User: Which surface of the dinitrogenase iron-molybdenum cofactor biosynthesis protein does this 69-residue minibinder cover?

Target: MKIAITSQGKELDSQVERRFGRAPFFIIADTDEDSNEAVANEAARAGGGAGVKAAEFLIQKGVTKVVTGNVGPNAFQTLSAAGVTILTVSGGSVRDAIENAKHGSDDSIDSPTVGSHHGMR

Starting binder: SNPAAEWDAGVPLPELIMRLARAPMVAAEIERERMRKRGEDSPAAVRRMLRRRLRNFLRAARNAIRNAQ

Predicted complex (target, then binder):
């Protein structure tokens, strides 16, 4: 599977960028190939719709999980419509974000969202 | 500098609807191509994948409607 982390830089030790659509980089971890790729976010320069455009880019890259800080409503809806899991973090390194996203969380699409009717976190 | 509202409001409504409708279709096509490369793309396997994605999309849409109330 492919996991995208919004990043302030190209390195795994870079800090997670809290803004989804305006992040300067995505780091895309491929857990099947155990590889990582840093990609510049071209949508960050968009005058409007940066979040939707970033989401579409990641969907076309085959990303199934996104780790970020904040996602706007249109970007959230675009990712959710494609079945992409969104995990939010308050910060930390991209390396840590990748490891946290890999641990027993492959089908945790409902765990990080508040839309579950279970009402428990 | 651009106001934050212009970032989301810069997409005309018909275009936004089309982009949202396309997102699950693009994702399904990518998964189908991955299945094909692995030799796992029998018609039955593809149908199961599409049914799963449709079910997930409908659940997400229902939750979005409920959260907007």
């Amino acid at each position: 599977m492919k996991i995208a982390i919004t990043s302030q830089g190209k390195e795994l030790d870079s800090q997670v960028e809290r803004r989804f659509g305006r992040a300067p980089f995505f780091i895309i971890a491929d857990t099947d190939e155990d590889s990582n790729e840093a990609v510049a976010n071209e949508a960050a320069r968009a005058g409007g719709g940066a979040g939707v455009k970033a989401a579409e880019f990641l969907i076309q890259k085959g990303v199934t999980k996104v780790v970020t800080g904040n996602v706007g409503p249109n970007a959230f809806q675009t990712l959710s419509a494609a079945g992409v899991t969104i995990l939010t973090v308050s910060g930390g390194s991209v390396r840590d974000a990748i490891e946290n996203a890999k641990h027993g969380s492959d089908d945790s699409i409902d765990s990080p969202t508040v839309g579950s009717h279970h009402g428990m976190r | 500098s651009n106001p934050a509202a212009e970032w989301d409001a810069g997409v005309p409504l018909p275009e936004l609807i089309m982009r949202l409708a396309r997102a699950p279709m693009v994702a399904a096509e990518i998964e189908r191509e991955r299945m094909r490369k692995r030799g796992e793309d029998s018609p039955a396997a593809v149908r199961r994948m599409l049914r799963r994605r449709l079910r997930n999309f409908l659940r997400a849409a229902r939750n979005a409607i409920r959260n907007a109330q």

Model: Mainly two target helices, one bearing Val52, Glu56, Ile59 and Gln60, the other running from Pro73 to Ala82. The binder's second helix lies across both, with its first and third helices contributing at the edges. All structures and outcomes here are computed, so every effect on binding is a prediction.

User: What does E29R do?

Model: It ranks better and becomes the parent, the design on which the next step builds. Neither glutamate nor arginine at this second-helix position holds a steady target contact. The binder shifts and its Val11 meets target Gly49, so the benefit may be indirect.

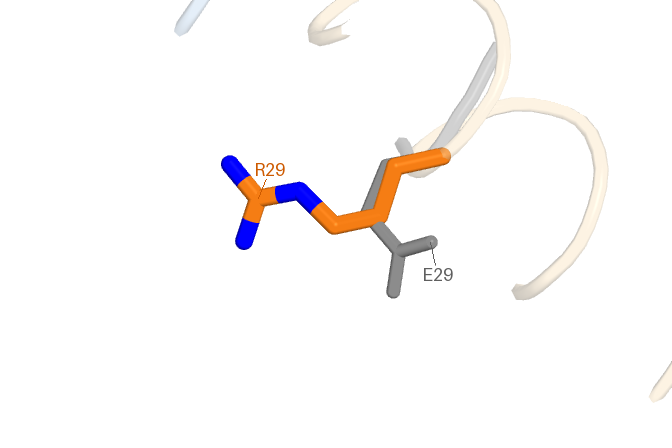
Close-up of E29R, with no target residue near enough to draw; close-ups show old side chains in gray, new ones in orange and target residues in blue. Each close-up shows one of several predicted models, with close polar atoms joined by dashes; the text follows the consensus of the predictions, so the two can differ.

User: And V26R, in the same helix?

Model: The modelled interaction gets much weaker, so the parent stays. Binder Val26 rests against target Ile59 and Gln60, and with arginine the binder cannot be placed reliably. A long, charged side chain probably fits poorly where a compact, nonpolar one sat.

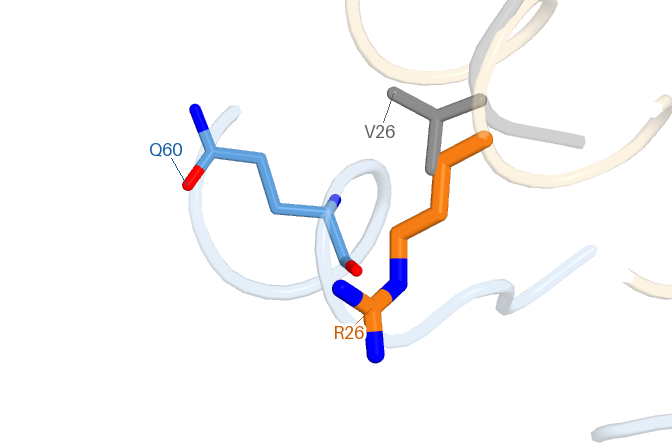
V26R beside target Gln60, with the old binder overlaid on the new pose.

User: What about E6A with R53Y?

Model: This pair ranks far better, and both mutations are carried forward. Binder position 6 has no steady target contact either way. In the third helix, Arg53 hydrogen-bonds to the backbone of target Ala82, whereas Tyr53 lies against that residue, plausibly a good match between a ring and a small nonpolar patch. Binder Trp7 also gains contact with target Arg19, binder Asn56 meets target Ala81, and binder Arg59 hydrogen-bonds to target Ser80. Neither mutation can be credited alone.

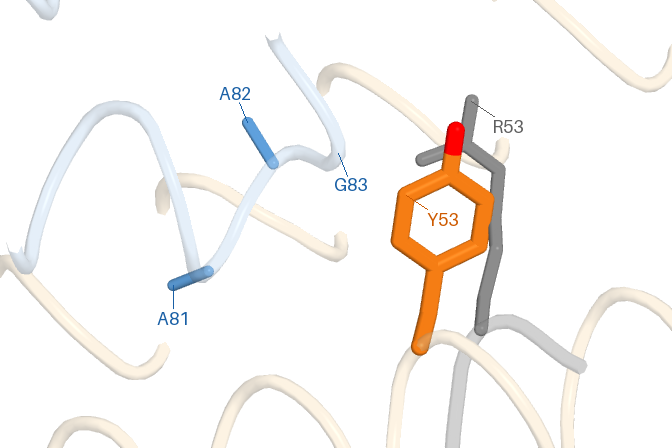
R53Y with target Ala81, Ala82 and Gly83.

User: How does V26R fare on this parent?

Model: It again ranks far worse and is dropped. Valine's fit against target Ile59 and Gln60 gives way to an uncertain placement, as it does in the earlier background.

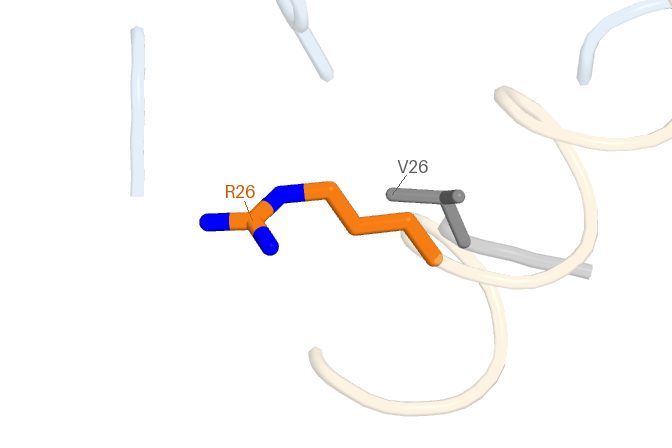
V26R with the old binder overlaid on the new pose and no target residue in drawing range.

User: What happens with N63R, in the third helix?

Model: It is predicted to diminish binding, so Asn63 stays. Asparagine both touches and hydrogen-bonds to target Gln77, while arginine keeps only the touch. The bond from binder Arg59 to target Ser80 also disappears. The shorter amide seems better placed to pair with the glutamine.

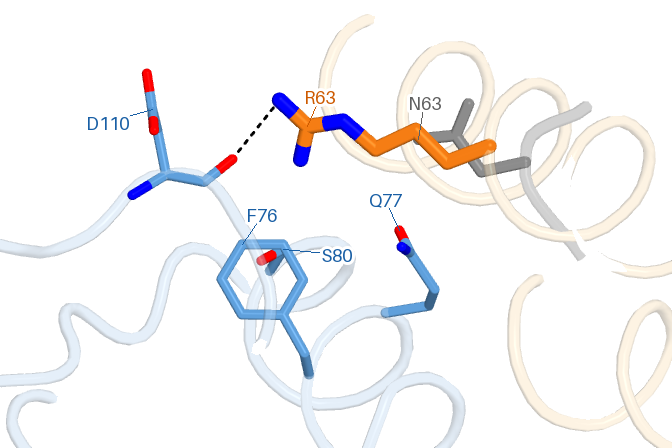
N63R with target Phe76, Gln77, Ser80 and Asp110.

User: And D8L, in the first helix?

Model: This step ranks far worse and is discarded. Binder Asp8 sits against target Gly72 and Asn74 and hydrogen-bonds to the backbone of Asn74 and Ala75. They lie at the start of a helix, where exposed backbone amides typically welcome a carboxylate. Leucine's side chain cannot accept such bonds and finds no lasting contact. The binder shifts, and its Trp7 loses target Arg19, Arg22 and Ala50.

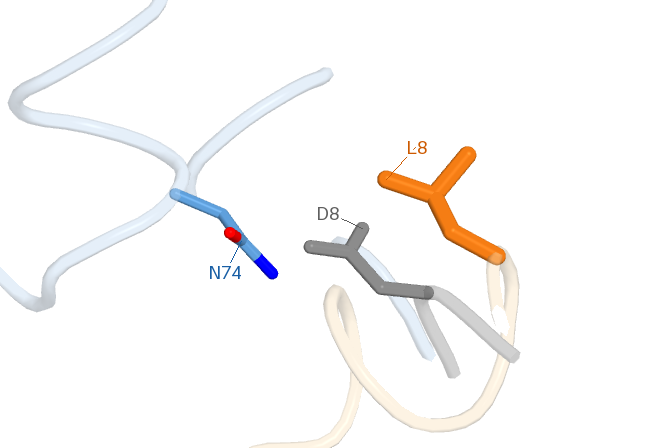
D8L near target Asn74, with the old binder overlaid on the new pose.

User: What does L20R do?

Model: It is predicted to diminish binding sharply, and the parent stands. Leu20, in the binder's second helix, nestles against target Gln77 and Thr78, while the arginine variant has no dependable placement. Those polar residues also offer carbon surface, which leucine probably covers without the cost of burying a charge.

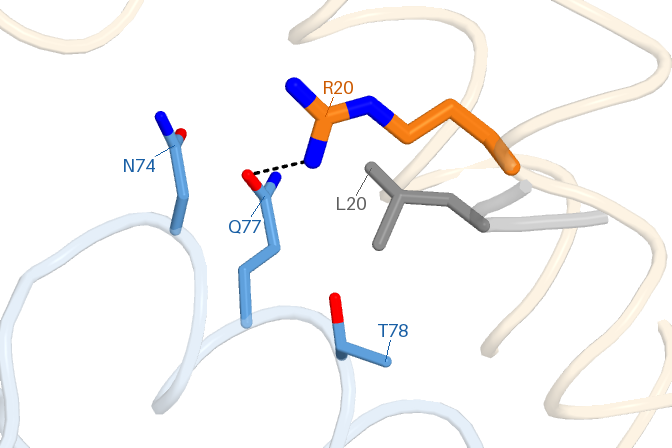
L20R with target Asn74, Gln77 and Thr78.

User: How about W7D?

Model: The ranking is about the same, so Trp7 is retained. Tryptophan leans on target Arg19 and Arg22, with backbone hydrogen bonds to target Gly49 and Ala50. Aspartate adds salt bridges to both arginines, and its backbone bonds to Ala50 and Gly51. Charge pairing may make up for the lost ring.

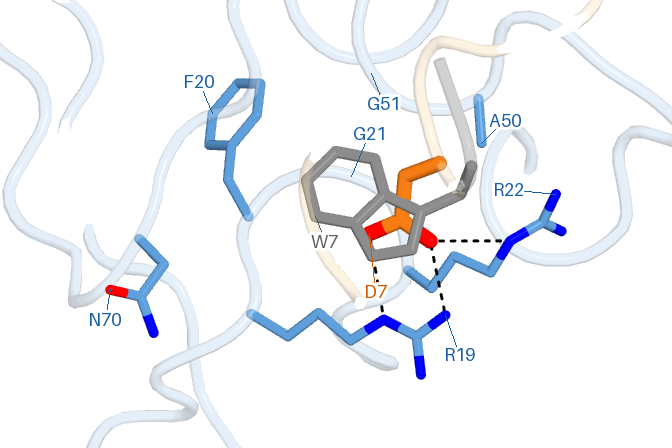
W7D with target Arg19, Arg22, Ala50, Gly51 and their neighbors.

User: And R34G?

Model: The modelled interaction hardly changes, and the parent is kept. Binder Arg34 touches target Gly62 and hydrogen-bonds to its backbone. Glycine gives up both, suggesting that this loop contact contributes little overall.

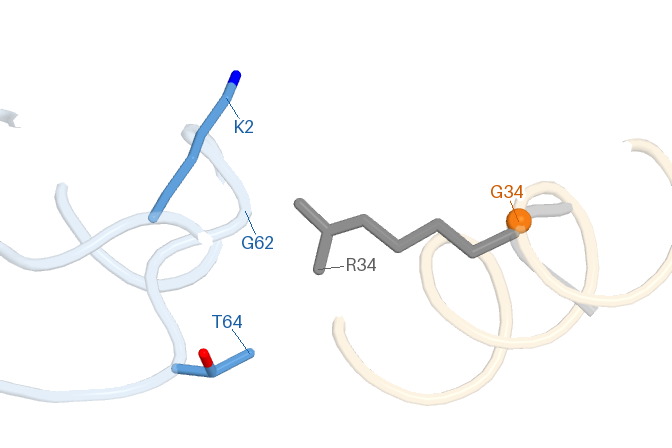
R34G with target Lys2, Gly62 and Thr64.

User: What comes of W7E with L16H?

Model: The modelled interaction gets weaker, and neither is adopted. Binder Glu7 keeps target Arg22 and Ala50, loses Arg19 and Gly49, and hydrogen-bonds to the Gly21 backbone. Binder His16 touches target Asn74 as leucine does, adding a hydrogen bond to Gln77. Meanwhile, the binder's own Arg19 comes near the similarly charged target Lys53, and bonds from binder Ala9 to target Gly49 and binder Arg59 to target Ser80 vanish. These costs may outweigh the new bonds, though this step cannot separate the mutations.

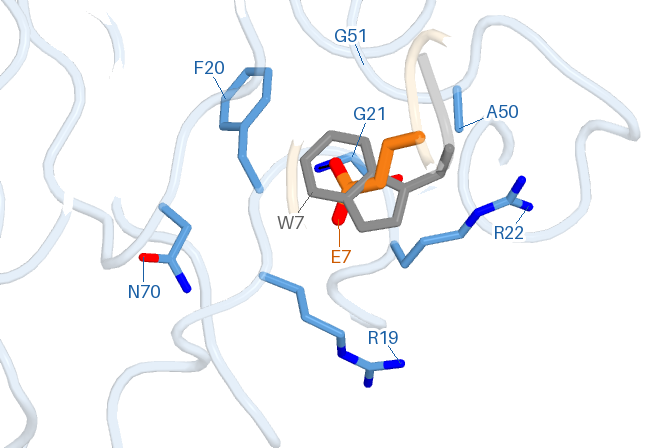
W7E with target Arg19, Gly21, Arg22, Ala50 and their neighbors.

User: What about A5L with R59T?

Model: Predicted binding stays about level, leaving the parent in place. Binder Ala5 grazes target Gly72 and Pro73, while Leu5 makes no steady contact. Binder Thr59 merely brushes target Gln77 and lacks arginine's bond to Ser80, which therefore looks dispensable.

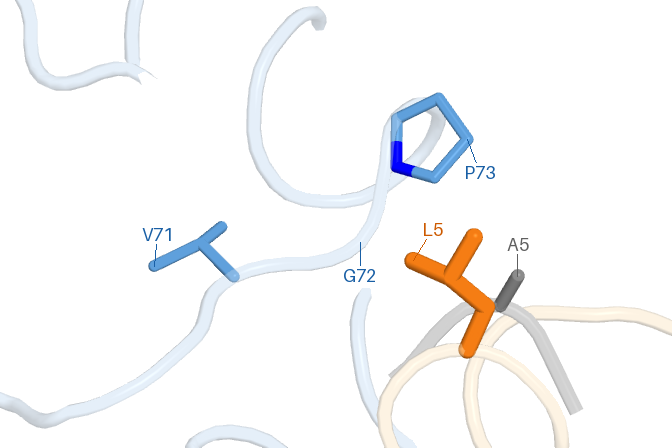
A5L with target Val71, Gly72 and Pro73.

User: How does D8Y do?

Model: It makes the modelled interaction much weaker and is rejected. Tyrosine only skims target Asn74, without aspartate's bonds to the helix backbone. The binder moves, and its Trp7 again loses target Arg19, Arg22 and Ala50. A hydroxyl on a bulky ring apparently cannot replace the small carboxylate.

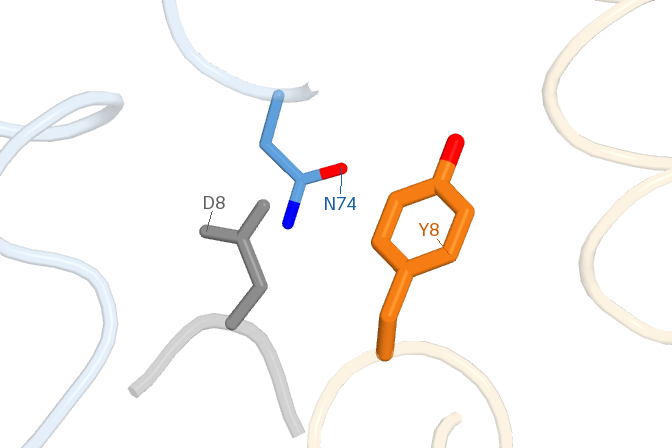
D8Y near target Asn74, with the old binder overlaid on the new pose.

User: And L20K together with R59E?

Model: The pair ranks far worse and is set aside. In the parent, Leu20 covers target Gln77 and Thr78, and Arg59 bonds to target Ser80; the variant yields no trustworthy arrangement. Charge at position 20 is a plausible cause, given L20R, but the charge reversal at 59 may contribute.

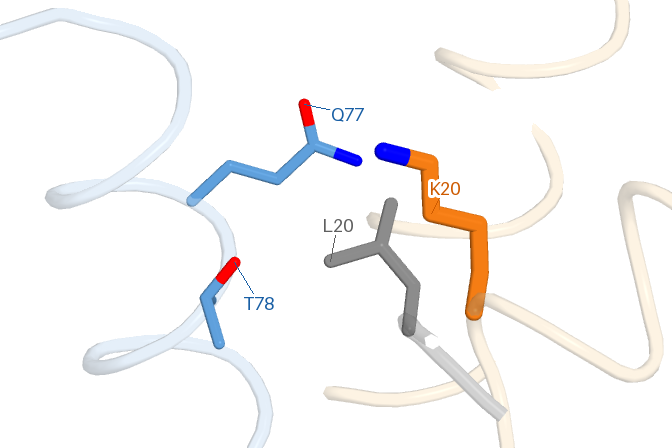
L20K with target Gln77 and Thr78.

User: What do W7L and A60T do together?

Model: They are predicted to diminish binding greatly, so neither is kept. Binder Trp7 lies against target Arg19 and Arg22, and binder Ala60 against target Gln77 and Ala81. Branched threonine might crowd that helix, or leucine might suit the arginines poorly, but the new complex is too uncertain to tell.

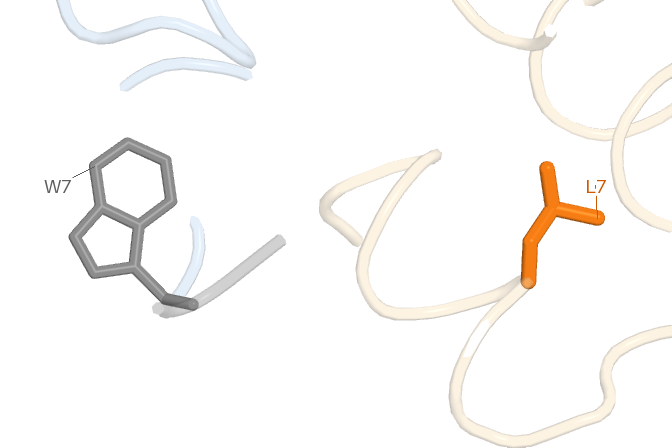
W7L with the old binder overlaid on the new pose and no target residue in drawing range.

User: How about A4S with W7E?

Model: This step ranks about even with the parent, which stays. Binder Ser4 keeps alanine's contacts with target Asn70 and Val71 and adds a hydrogen bond to the Asn70 backbone. Binder Glu7 again trades target Arg19 for Gly21 while holding Arg22. Glutamate thus seems tolerable, which casts suspicion on L16H in the earlier pair, unless serine compensates here.

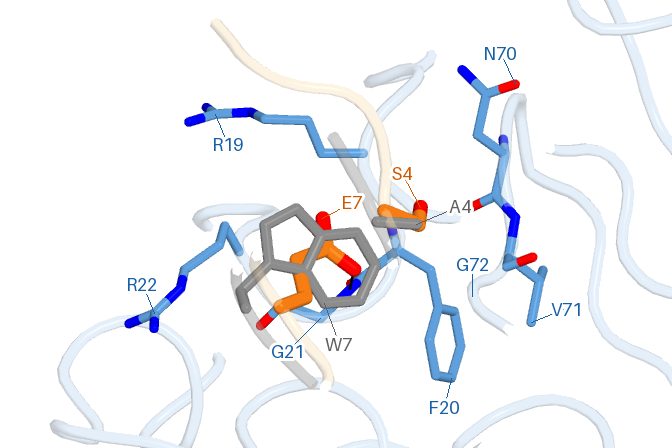
W7E and A4S with target Gly21, Arg22, Asn70, Val71 and their neighbors.

User: What happens with D8W?

Model: It ranks far worse, and Asp8 remains. Tryptophan reaches target Val52 and Asn74 and even hydrogen-bonds to the latter, but aspartate's bonds to the target backbone are gone. The binder shifts, pulling its Trp7 off target Arg19, Arg22 and Ala50. Extra bulk appears to be no substitute for capping the helix.

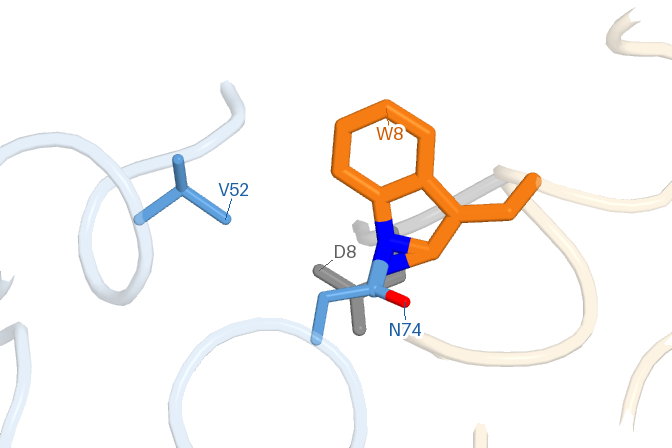
D8W near target Val52 and Asn74, with the old binder overlaid on the new pose.

User: And P24A, in the second helix?

Model: It is predicted to boost binding and joins the parent. Proline rests on target Ala81, whereas alanine only brushes Ala81 and Ala82, and binder Leu20 now reaches Ala81. Removing proline may relax the helix and let leucine settle in. The gain comes despite lost contacts between binder Ala9, Arg19 and Arg59 and target Gly49, Val52 and Ser80, respectively.

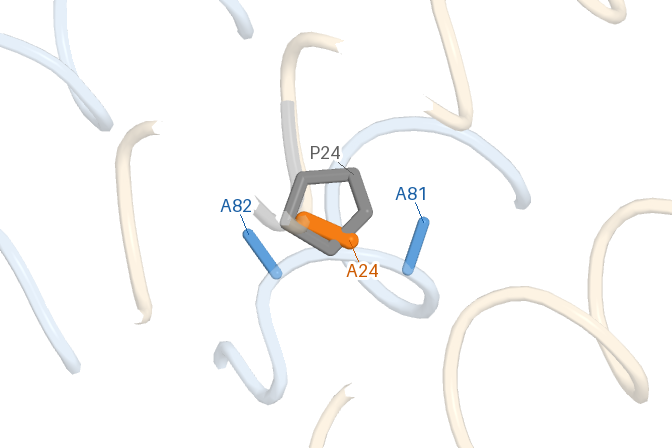
P24A with target Ala81 and Ala82.

User: What does N2P do?

Model: Predicted binding is essentially unchanged, and the mutation is not retained. Neither residue at binder position 2 engages the target steadily. Binder Trp7 picks up target Gly21, Gly51 and Val71, with no evident benefit.

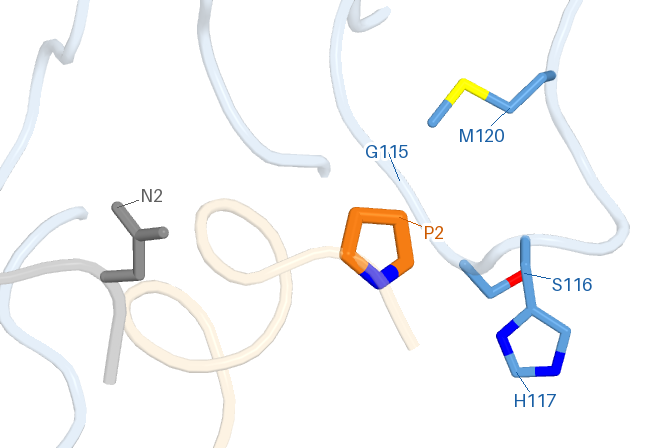
N2P with target Gly115, Ser116, His117 and Met120, and the old binder overlaid on the new pose.

User: Which design is best overall?

Model: The one carrying E6A, P24A, E29R and R53Y. It ranks far better than the start, and its interface is predicted with confidence.

Final binder: SNPAAAWDAGVPLPELIMRLARAAMVAARIERERMRKRGEDSPAAVRRMLRRYLRNFLRAARNAIRNAQ

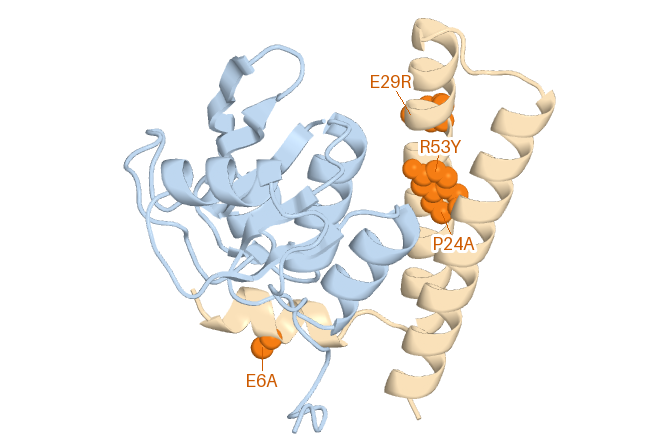
The final complex, with the target pale blue, the binder pale orange and side chains that differ from the start as orange spheres.

User: So what does this target want from a binder?

Model: The predictions favor a small hydrogen-bond acceptor, aspartate, at binder position 8, where the target helix begins around Asn74 and Ala75. They also favor nonpolar side chains in the binder's second helix: Leu20 against target Gln77, Thr78 and Ala81, and Val26 against target Ile59 and Gln60. Alanine is preferred to proline at 24, and asparagine to arginine at 63, facing target Gln77.

Binder Tyr53 on target Ala82, Leu16 on Asn74 and the small Ala60 on Gln77 and Ala81 look worth keeping, though the evidence comes from paired mutations. The salt bridge from binder Arg19 to target Glu56 persists but is untested. Binder position 7 accepts tryptophan or an acidic residue, and 34 tolerates glycine.

The predictions argue against leucine or aromatic rings at 8 and long, positively charged side chains at 20 or 26.